The target is a Rieske domain-containing protein from a Chloroflexota bacterium.

Target sequence: MNPESPGPLFIFPPTEVPIGTIKIYTNEMISIVVSHLPDDTWGAVENLCSHDNGTLGEGYLQNNLVICPRHGAAFDCVSGAAKSLPAVRSISAYSVSLQDNGYMAIDHQASA

Starting nanobody, numbered sequentially along the chain: EVQLVESGGGLVQAGGSLRLSCVASGIISSDAQLAWYRQPPGNERDWVATIVREATMYADSVKGRFTVSRDNAKNTLYLQMNSLEPEDTATYYCWDHDTNIWGQGTLVTVSS

Predicted structure:
Amino acid sequence: MNPESPGPLFIFPPTEVPIGTIKIYTNEMISIVVSHLPDDTWGAVENLCSHDNGTLGEGYLQNNLVICPRHGAAFDCVSGAAKSLPAVRSISAYSVSLQDNGYMAIDHQASA
Amino acid sequence: EVQLVESGGGLVQAGGSLRLSCVASGIISSDAQLAWYRQPPGNERDWVATIVREATMYADSVKGRFTVSRDNAKNTLYLQMNSLEPEDTATYYCWDHDTNIWGQGTLVTVSS
């Protein structure tokens, strides 16, 4: 069995996430924090602070990091890597890219 | 609770066309992300197409041959399948991404 490319988890216009901001995309199964970086690049990570299992998307973007507001746990907004204590466990990251139709698409994790 | 019911499947010769319908039992938001998936016999479910508002995305294997569309007044999602190939043989499912509701599927068999 050779599966096709997995379908997008979310599709959204890029104007929904202004440069320098983050936005949460949620459905019944998954919740994702999308970051629109100041250098006009994008990141998507699981909406979970792995330290306290709280909601990461209530935080803010600082450079390439999403900062949890409760204890300052920081995660790389592209890779999901834990970047500051108290977080030691990374969170899931997702591919996000601009499509030919002008919409952004969030897909499953990229293969390393 | 909304139910999704697919129809329009059947037996068709290679090179032929079919139009699948997915009718919802209730109102689906015009902003809902809706999709078609397919499950070939003995295989896992593969993504086919996604539509949200006017934006569409397609799996590479169907791009240019399949067209997804929706009629909000009829609460109906469509999949126009042209230039069908034996490899398109599968049970086709519609899916409401926002509510995680699946239809029961409609079987499409493409003979050579």
């Amino acid at each position: 069995m050779n599966p096709e490319s997995p379908g997008p988890l979310f599709i959204f216009p890029p104007t929904e996430v202004p440069i320098g901001t983050i936005k949460i995309y949620t459905n019944e199964m998954i919740s994702i924090v999308v970051s629109h970086l100041p250098d006009d690049t994008w990141g998507a990570v699981e909406n979970l602070c792995s330290h306290d299992n709280g909601t990461l998307g209530e935080g803010y973007l600082q450079n390439n990091l999403v900062i949890c507001p409760r204890h300052g746990a920081a995660f790389d907004c592209v890779s999901g890597a834990a970047k500051s204590l108290p977080a030691v466990r990374s969170i899931s990251a997702y591919s996000v890219s601009l499509q030919d139709n002008g919409y952004m698409a969030i897909d499953h994790q990229a293969s390393a | 609770e909304v139910q999704l019911v697919e129809s329009g499947g059947g037996l068709v010769q290679a090179g032929g066309s079919l139009r699948l319908s997915c009718v919802a039992s209730g109102i689906i938001s015009s902003d809902a992300q809706l999709a078609w998936y397919r499950q070939p016999p003995g295989n896992e479910r593969d993504w086919v197409a996604t539509i949200v508002r006017e934006a569409t995305m397609y799996a590479d294997s169907v791009k240019g041959r399949f067209t997804v569309s929706r009629d909000n007044a009829k609460n109906t999602l469509y999949l126009q399948m042209n230039s069908l190939e034996p490899e398109d043989t599968a049970t086709y499912y519609c899916w409401d991404h926002d509510t995680n509701i699946w239809g029961q599927g409609t079987l499409v068999t493409v003979s050579s």

Every structure and effect described here is a computed prediction, with no binding measurements behind it.

What happens when the nanobody's CDR1 takes the replacement Gln33Leu?

Result: The candidate is far inferior by the score. Gln33 hydrogen-bonds to the backbone of the target's Pro8 and Ile11, whereas with leucine the complex cannot be modelled reliably. Leucine has no polar side-chain atoms, which suggests those bonds are an important anchor.

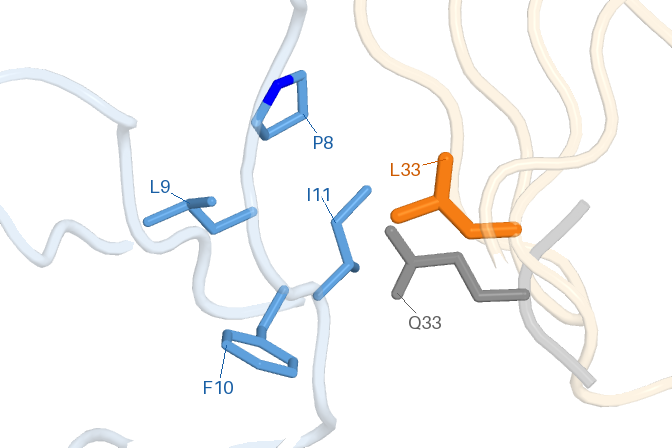
Gln33Leu beside target Pro8, Leu9, Phe10 and Ile11, with the old side chain gray, the new one orange and the target blue. These views use one predicted model apiece and draw its polar contacts as dashes; the discussion ignores those that don't recur across predictions.

How does Val52Tyr, in CDR2, fare?

Result: It is predicted to stabilize the complex and becomes the parent, the design on which further replacements are made. Valine touches only the target's Ile11, while the larger ring also reaches Tyr103, probably filling unused space. The binder's Glu54 gains packing and a hydrogen bond with Tyr103, and its His97 adds a backbone hydrogen bond to target Asn27.

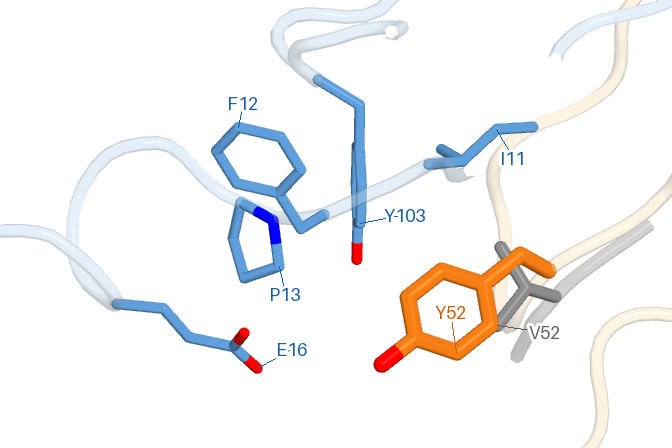
Val52Tyr with target Ile11, Phe12, Pro13, Glu16 and Tyr103.

What does Tyr52Thr do at the same position?

Result: It is computed to be highly unfavorable. The ring that lay against target Ile11 and Tyr103 is gone, and no dependable binding arrangement emerges. Threonine is about the size of the original valine but more polar, so it may offer neither reach nor enough hydrophobic surface.

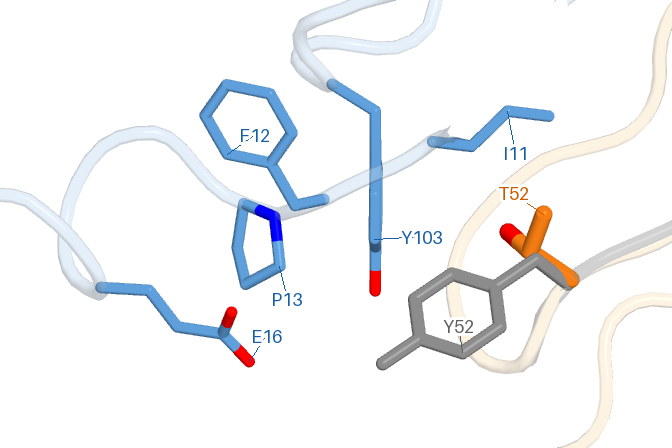
Tyr52Thr overlaid on the parent's pose, with target Ile11, Phe12, Pro13, Glu16 and Tyr103.

Moving to CDR3, what is the effect of Thr99Gly?

Result: The modelled interaction gets stronger, and this candidate is the new parent. Both residues only graze target Glu28, so local contacts do not explain the gain. Elsewhere, the binder's Tyr52 trades target Tyr103 for packing on Phe12 and Pro13 and a hydrogen bond to Glu16. Binder Thr50 leaves target Pro8, and binder Glu54 gives up a hydrogen bond to Tyr103.

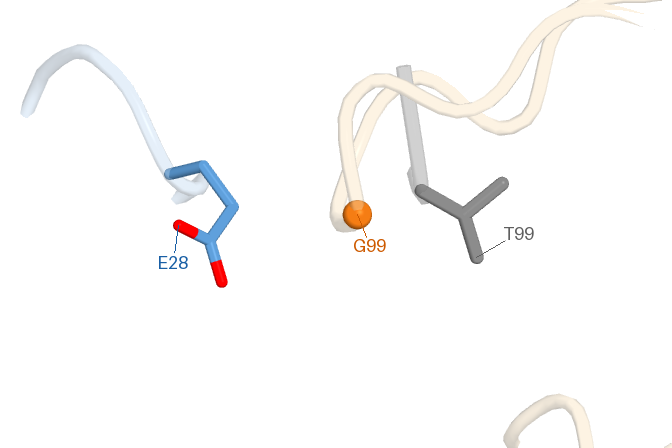
Thr99Gly near target Glu28.

What about Ala32Ser, back in CDR1?

Result: The score is essentially unchanged, and the parent stays. Neither residue makes lasting contact with the target, so the added hydroxyl apparently has no partner there.

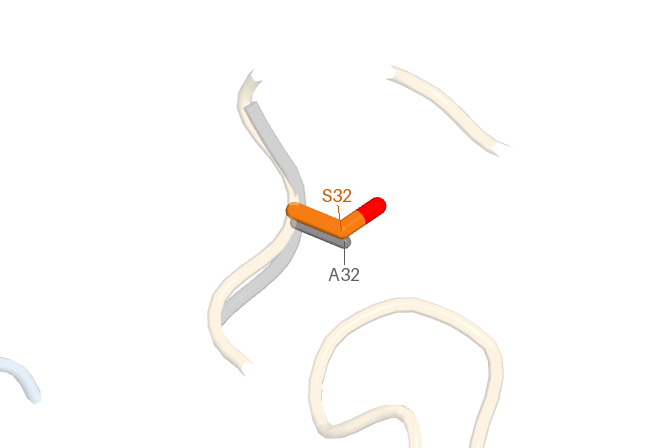
Ala32Ser, with no target residue near enough to draw.

How does Tyr52Asn compare with the parent?

Result: It is inferior by the score. Tyrosine now spans the target's Ile11, Phe12, Pro13, Glu16 and Tyr25, whereas asparagine reaches only Ile11, packing against it and hydrogen-bonding to its backbone. Binder residues 53 to 55 also lose packing on Glu16 and Pro13. One new bond seems a poor exchange for so much surface.

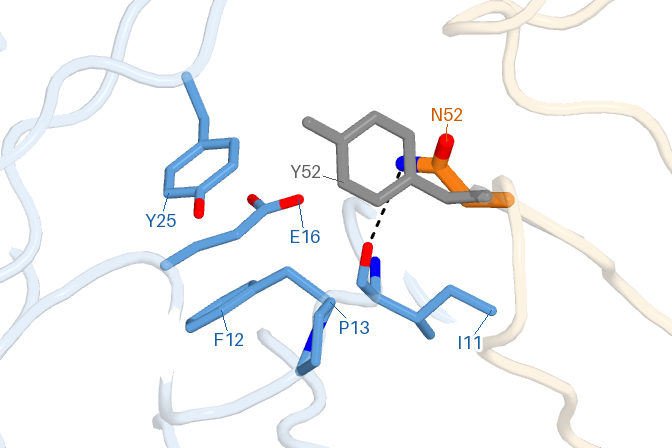
Tyr52Asn with target Ile11, Phe12, Pro13, Glu16 and Tyr25.

What follows from Glu54Val, also in CDR2?

Result: It is predicted to destabilize the complex. Glu54 rests against target Pro13 and Tyr103 and makes a backbone hydrogen bond to the latter, while valine merely brushes Tyr103. Binder Arg53 loses packing on target Glu16 too. A short, branched side chain may fit this part of the loop poorly.

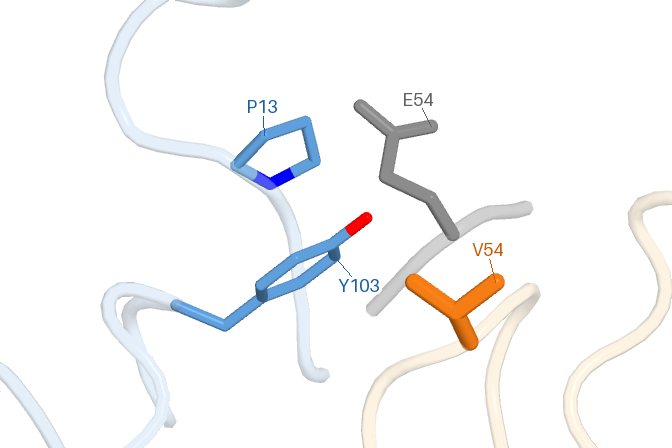
Glu54Val with target Pro13 and Tyr103.

What does Gly99Leu do in CDR3?

Result: It is computed to be neutral and is not kept. Leucine, like glycine, hardly meets target Glu28. Since a bulky residue does as well, the earlier gain is unlikely to come simply from making room.

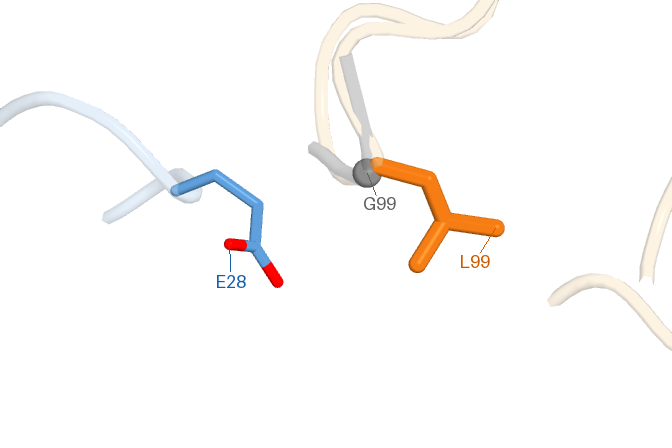
Gly99Leu near target Glu28.

And His97Asn, in the same loop?

Result: This candidate is superior by the score and takes over as parent. Asparagine keeps histidine's hydrogen bonds to target Asn27 and the Leu9 backbone, while giving up packing on Phe10 and Asn27. Binder Asn100 regains contact with target Met29. The compact amide may satisfy the same polar partners with an easier fit.

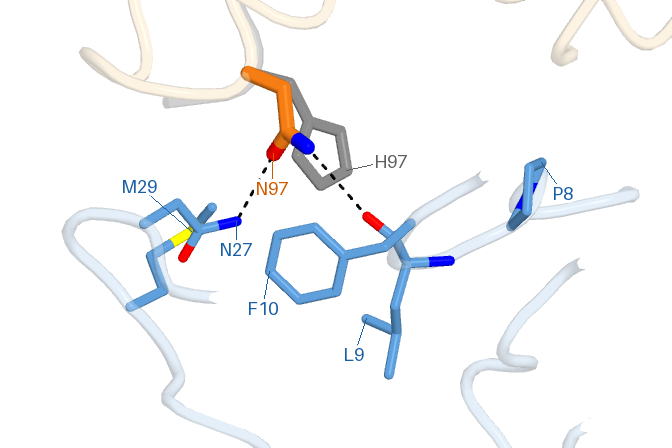
His97Asn with target Pro8, Leu9, Phe10, Asn27 and Met29.

Returning to CDR2, how does Tyr52Ile fare?

Result: The modelled interaction gets much weaker. Of tyrosine's partners on the target, isoleucine retains only Ile11, and it cannot hydrogen-bond to Glu16. Binder Thr50 loses Ile11, and binder Glu54 loses both Pro13 and its backbone bond to Tyr103. Being hydrophobic is evidently not enough here.

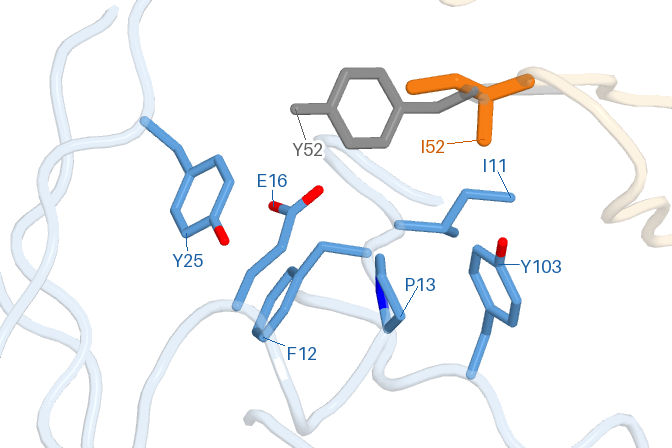
Tyr52Ile with target Ile11, Phe12, Pro13, Glu16, Tyr25 and Tyr103.

What about its isomer, with Tyr52Leu?

Result: It is computed to be unfavorable. Leucine contacts target Ile11 and Tyr103 but misses the rest of tyrosine's patch. Binder Thr50 shifts from Ile11 to Pro8, and Glu54 loses the same contacts as with isoleucine. Reaching Tyr103 may explain why the penalty is smaller.

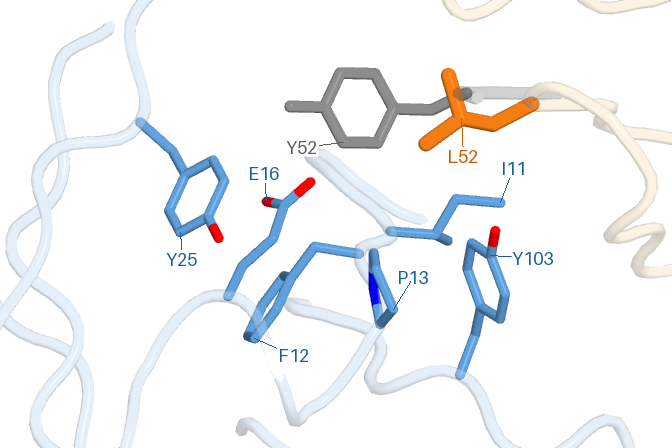
Tyr52Leu with target Ile11, Phe12, Pro13, Glu16, Tyr25 and Tyr103.

What is the effect of Gly99Val in CDR3?

Result: The candidate ties with the parent, which stays. Valine also just skims target Glu28. Its shape resembles threonine's, so branching alone is unlikely to explain why threonine did less well.

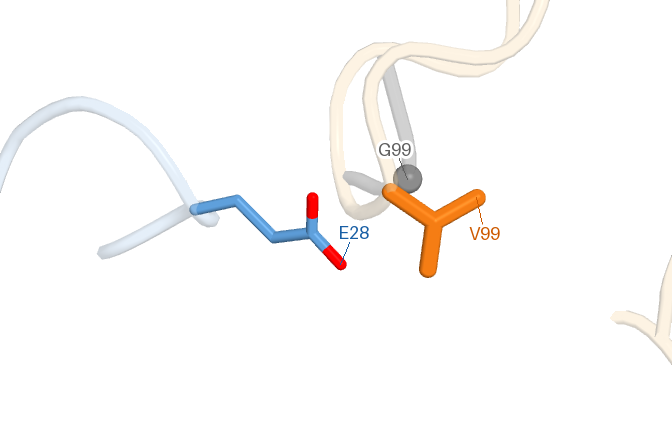
Gly99Val near target Glu28.

What happens with Arg53Asn in CDR2?

Result: Predicted stability hardly moves, and arginine is retained. Its salt bridge to target Glu16 becomes a neutral hydrogen bond, suggesting the charge is dispensable. Binder Gln33 swaps a backbone bond with target Leu9 for packing on Ile11, and framework Tyr37 loses its hydrogen bond to the target's Pro6 backbone.

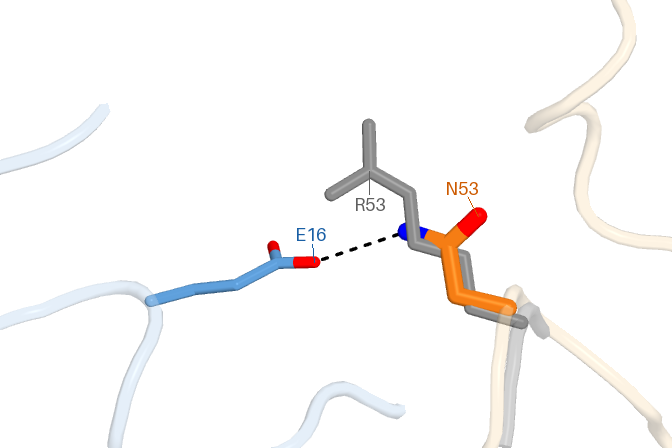
Arg53Asn with target Glu16.

How does Tyr52Pro compare?

Result: It is predicted to destabilize the complex severely, leaving no trustworthy model of the interface. Proline has neither tyrosine's broad aromatic face nor its hydroxyl for target Glu16, and its constrained backbone may also distort CDR2.

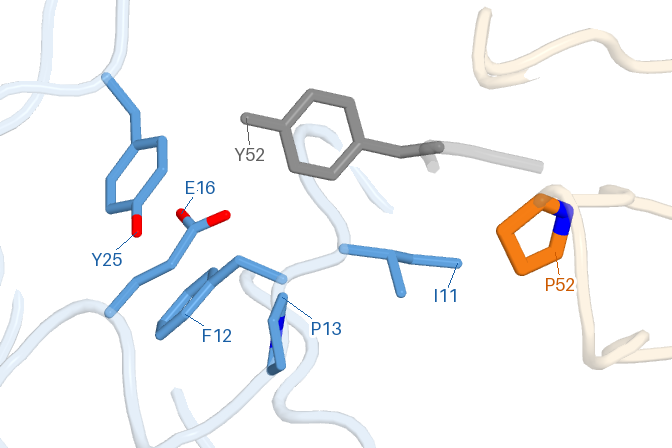
Tyr52Pro with target Ile11, Phe12, Pro13, Glu16 and Tyr25.

What does Glu54Gln do?

Result: The modelled interaction is about as strong as before, so the parent stands. Glutamine preserves the packing on target Pro13 and Tyr103 and the backbone hydrogen bond, which points to shape mattering more than charge. Binder Gln33 again exchanges its Leu9 bond for contact with Ile11.

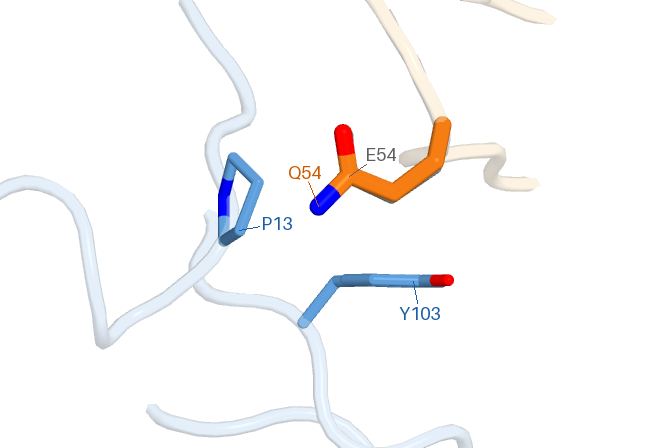
Glu54Gln with target Pro13 and Tyr103.

What about Asp98Gly in CDR3?

Result: It is level with the parent by the score and is not carried forward. The hydrogen bond to target Glu28 joins two backbones, so it survives removal of the side chain. Binder Asn100 loses target Met29, and Gln33 makes the same exchange as before.

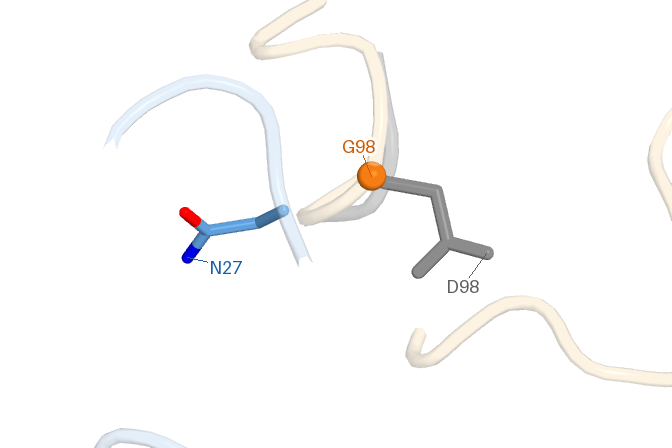
Asp98Gly near target Asn27.

How does Glu54Pro fare in CDR2?

Result: It is computed to be unfavorable. Proline keeps target Pro13 and the backbone bond to Tyr103 but no longer packs on that tyrosine, and binder Ala55 loses Pro13. Gln33 shifts as it does in several neutral candidates, so the lost CDR2 packing is the likelier cause.

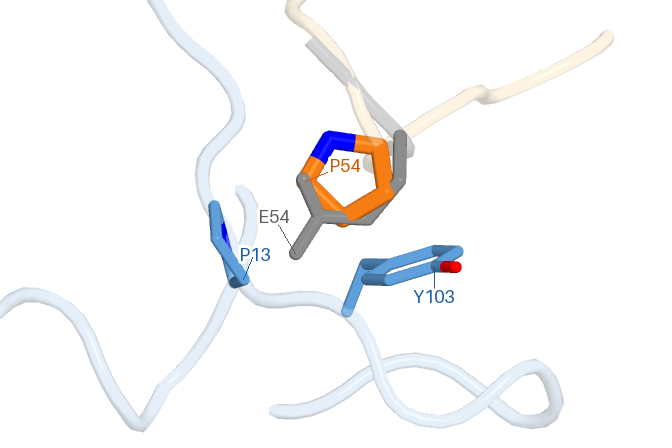
Glu54Pro with target Pro13 and Tyr103.

What is the effect of Arg53Ser?

Result: The score shows no real difference, and the parent is unchanged. Serine scarcely reaches target Glu16, and Gln33 once more trades its Leu9 bond for Ile11 packing. The arginine's salt bridge seems to add little, perhaps because water competes for both charges.

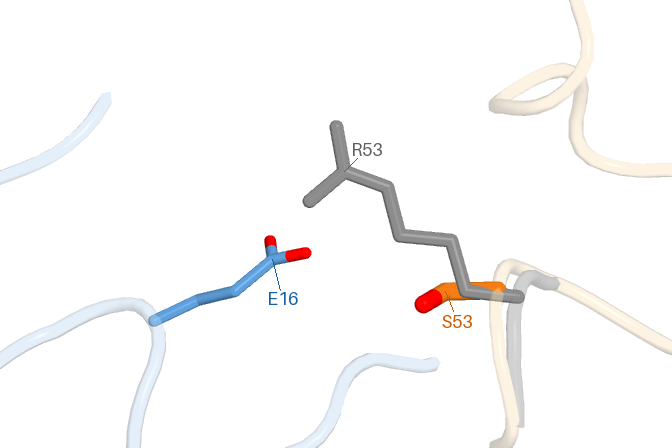
Arg53Ser with target Glu16.

The best design overall carries Val52Tyr/His97Asn/Thr99Gly. It is far superior to the start by the score, and its interface is predicted with confidence.

Its sequence: EVQLVESGGGLVQAGGSLRLSCVASGIISSDAQLAWYRQPPGNERDWVATIYREATMYADSVKGRFTVSRDNAKNTLYLQMNSLEPEDTATYYCWDNDGNIWGQGTLVTVSS

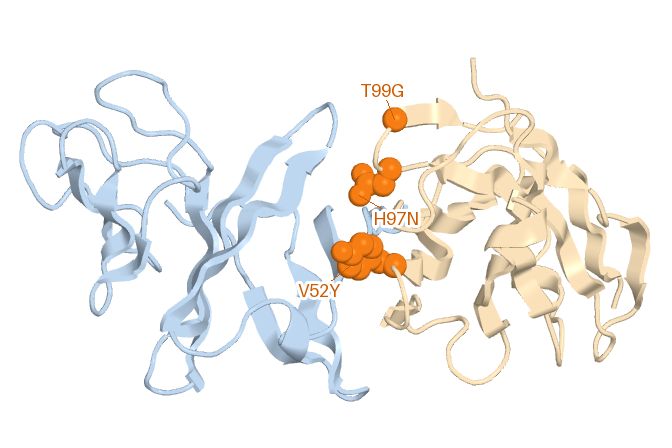
The final complex, with the target pale blue, the binder pale orange and side chains that differ from the start shown as orange spheres.

The predictions favor a binder that hydrogen-bonds to the target's backbone around Leu9 and Ile11 and covers the neighboring hydrophobic surface. Polar amides suit the first job: Gln33 bonds to both residues, and Asn97 bridges Leu9 and the target's Asn27. For the second, position 52 does best with tyrosine, which spreads over Ile11, Phe12, Pro13 and Tyr25 and hydrogen-bonds to Glu16. Position 54 prefers a long, unbranched side chain, glutamate or glutamine, against target Pro13 and Tyr103.

Other binder contacts persist but are never tested by replacement. These include Trp47 on target residues 6 to 8, Met57 on Pro8, Ile11, Gln99 and Ala105, and Trp95 on Met29. Binder positions 32, 53 and 98 tolerate the replacements tried, and at 99 glycine, leucine and valine are equivalent, with threonine behind glycine for no clear reason. The predictions argue against leucine at 33, any of the smaller residues tried in place of Tyr52, and valine or proline at 54.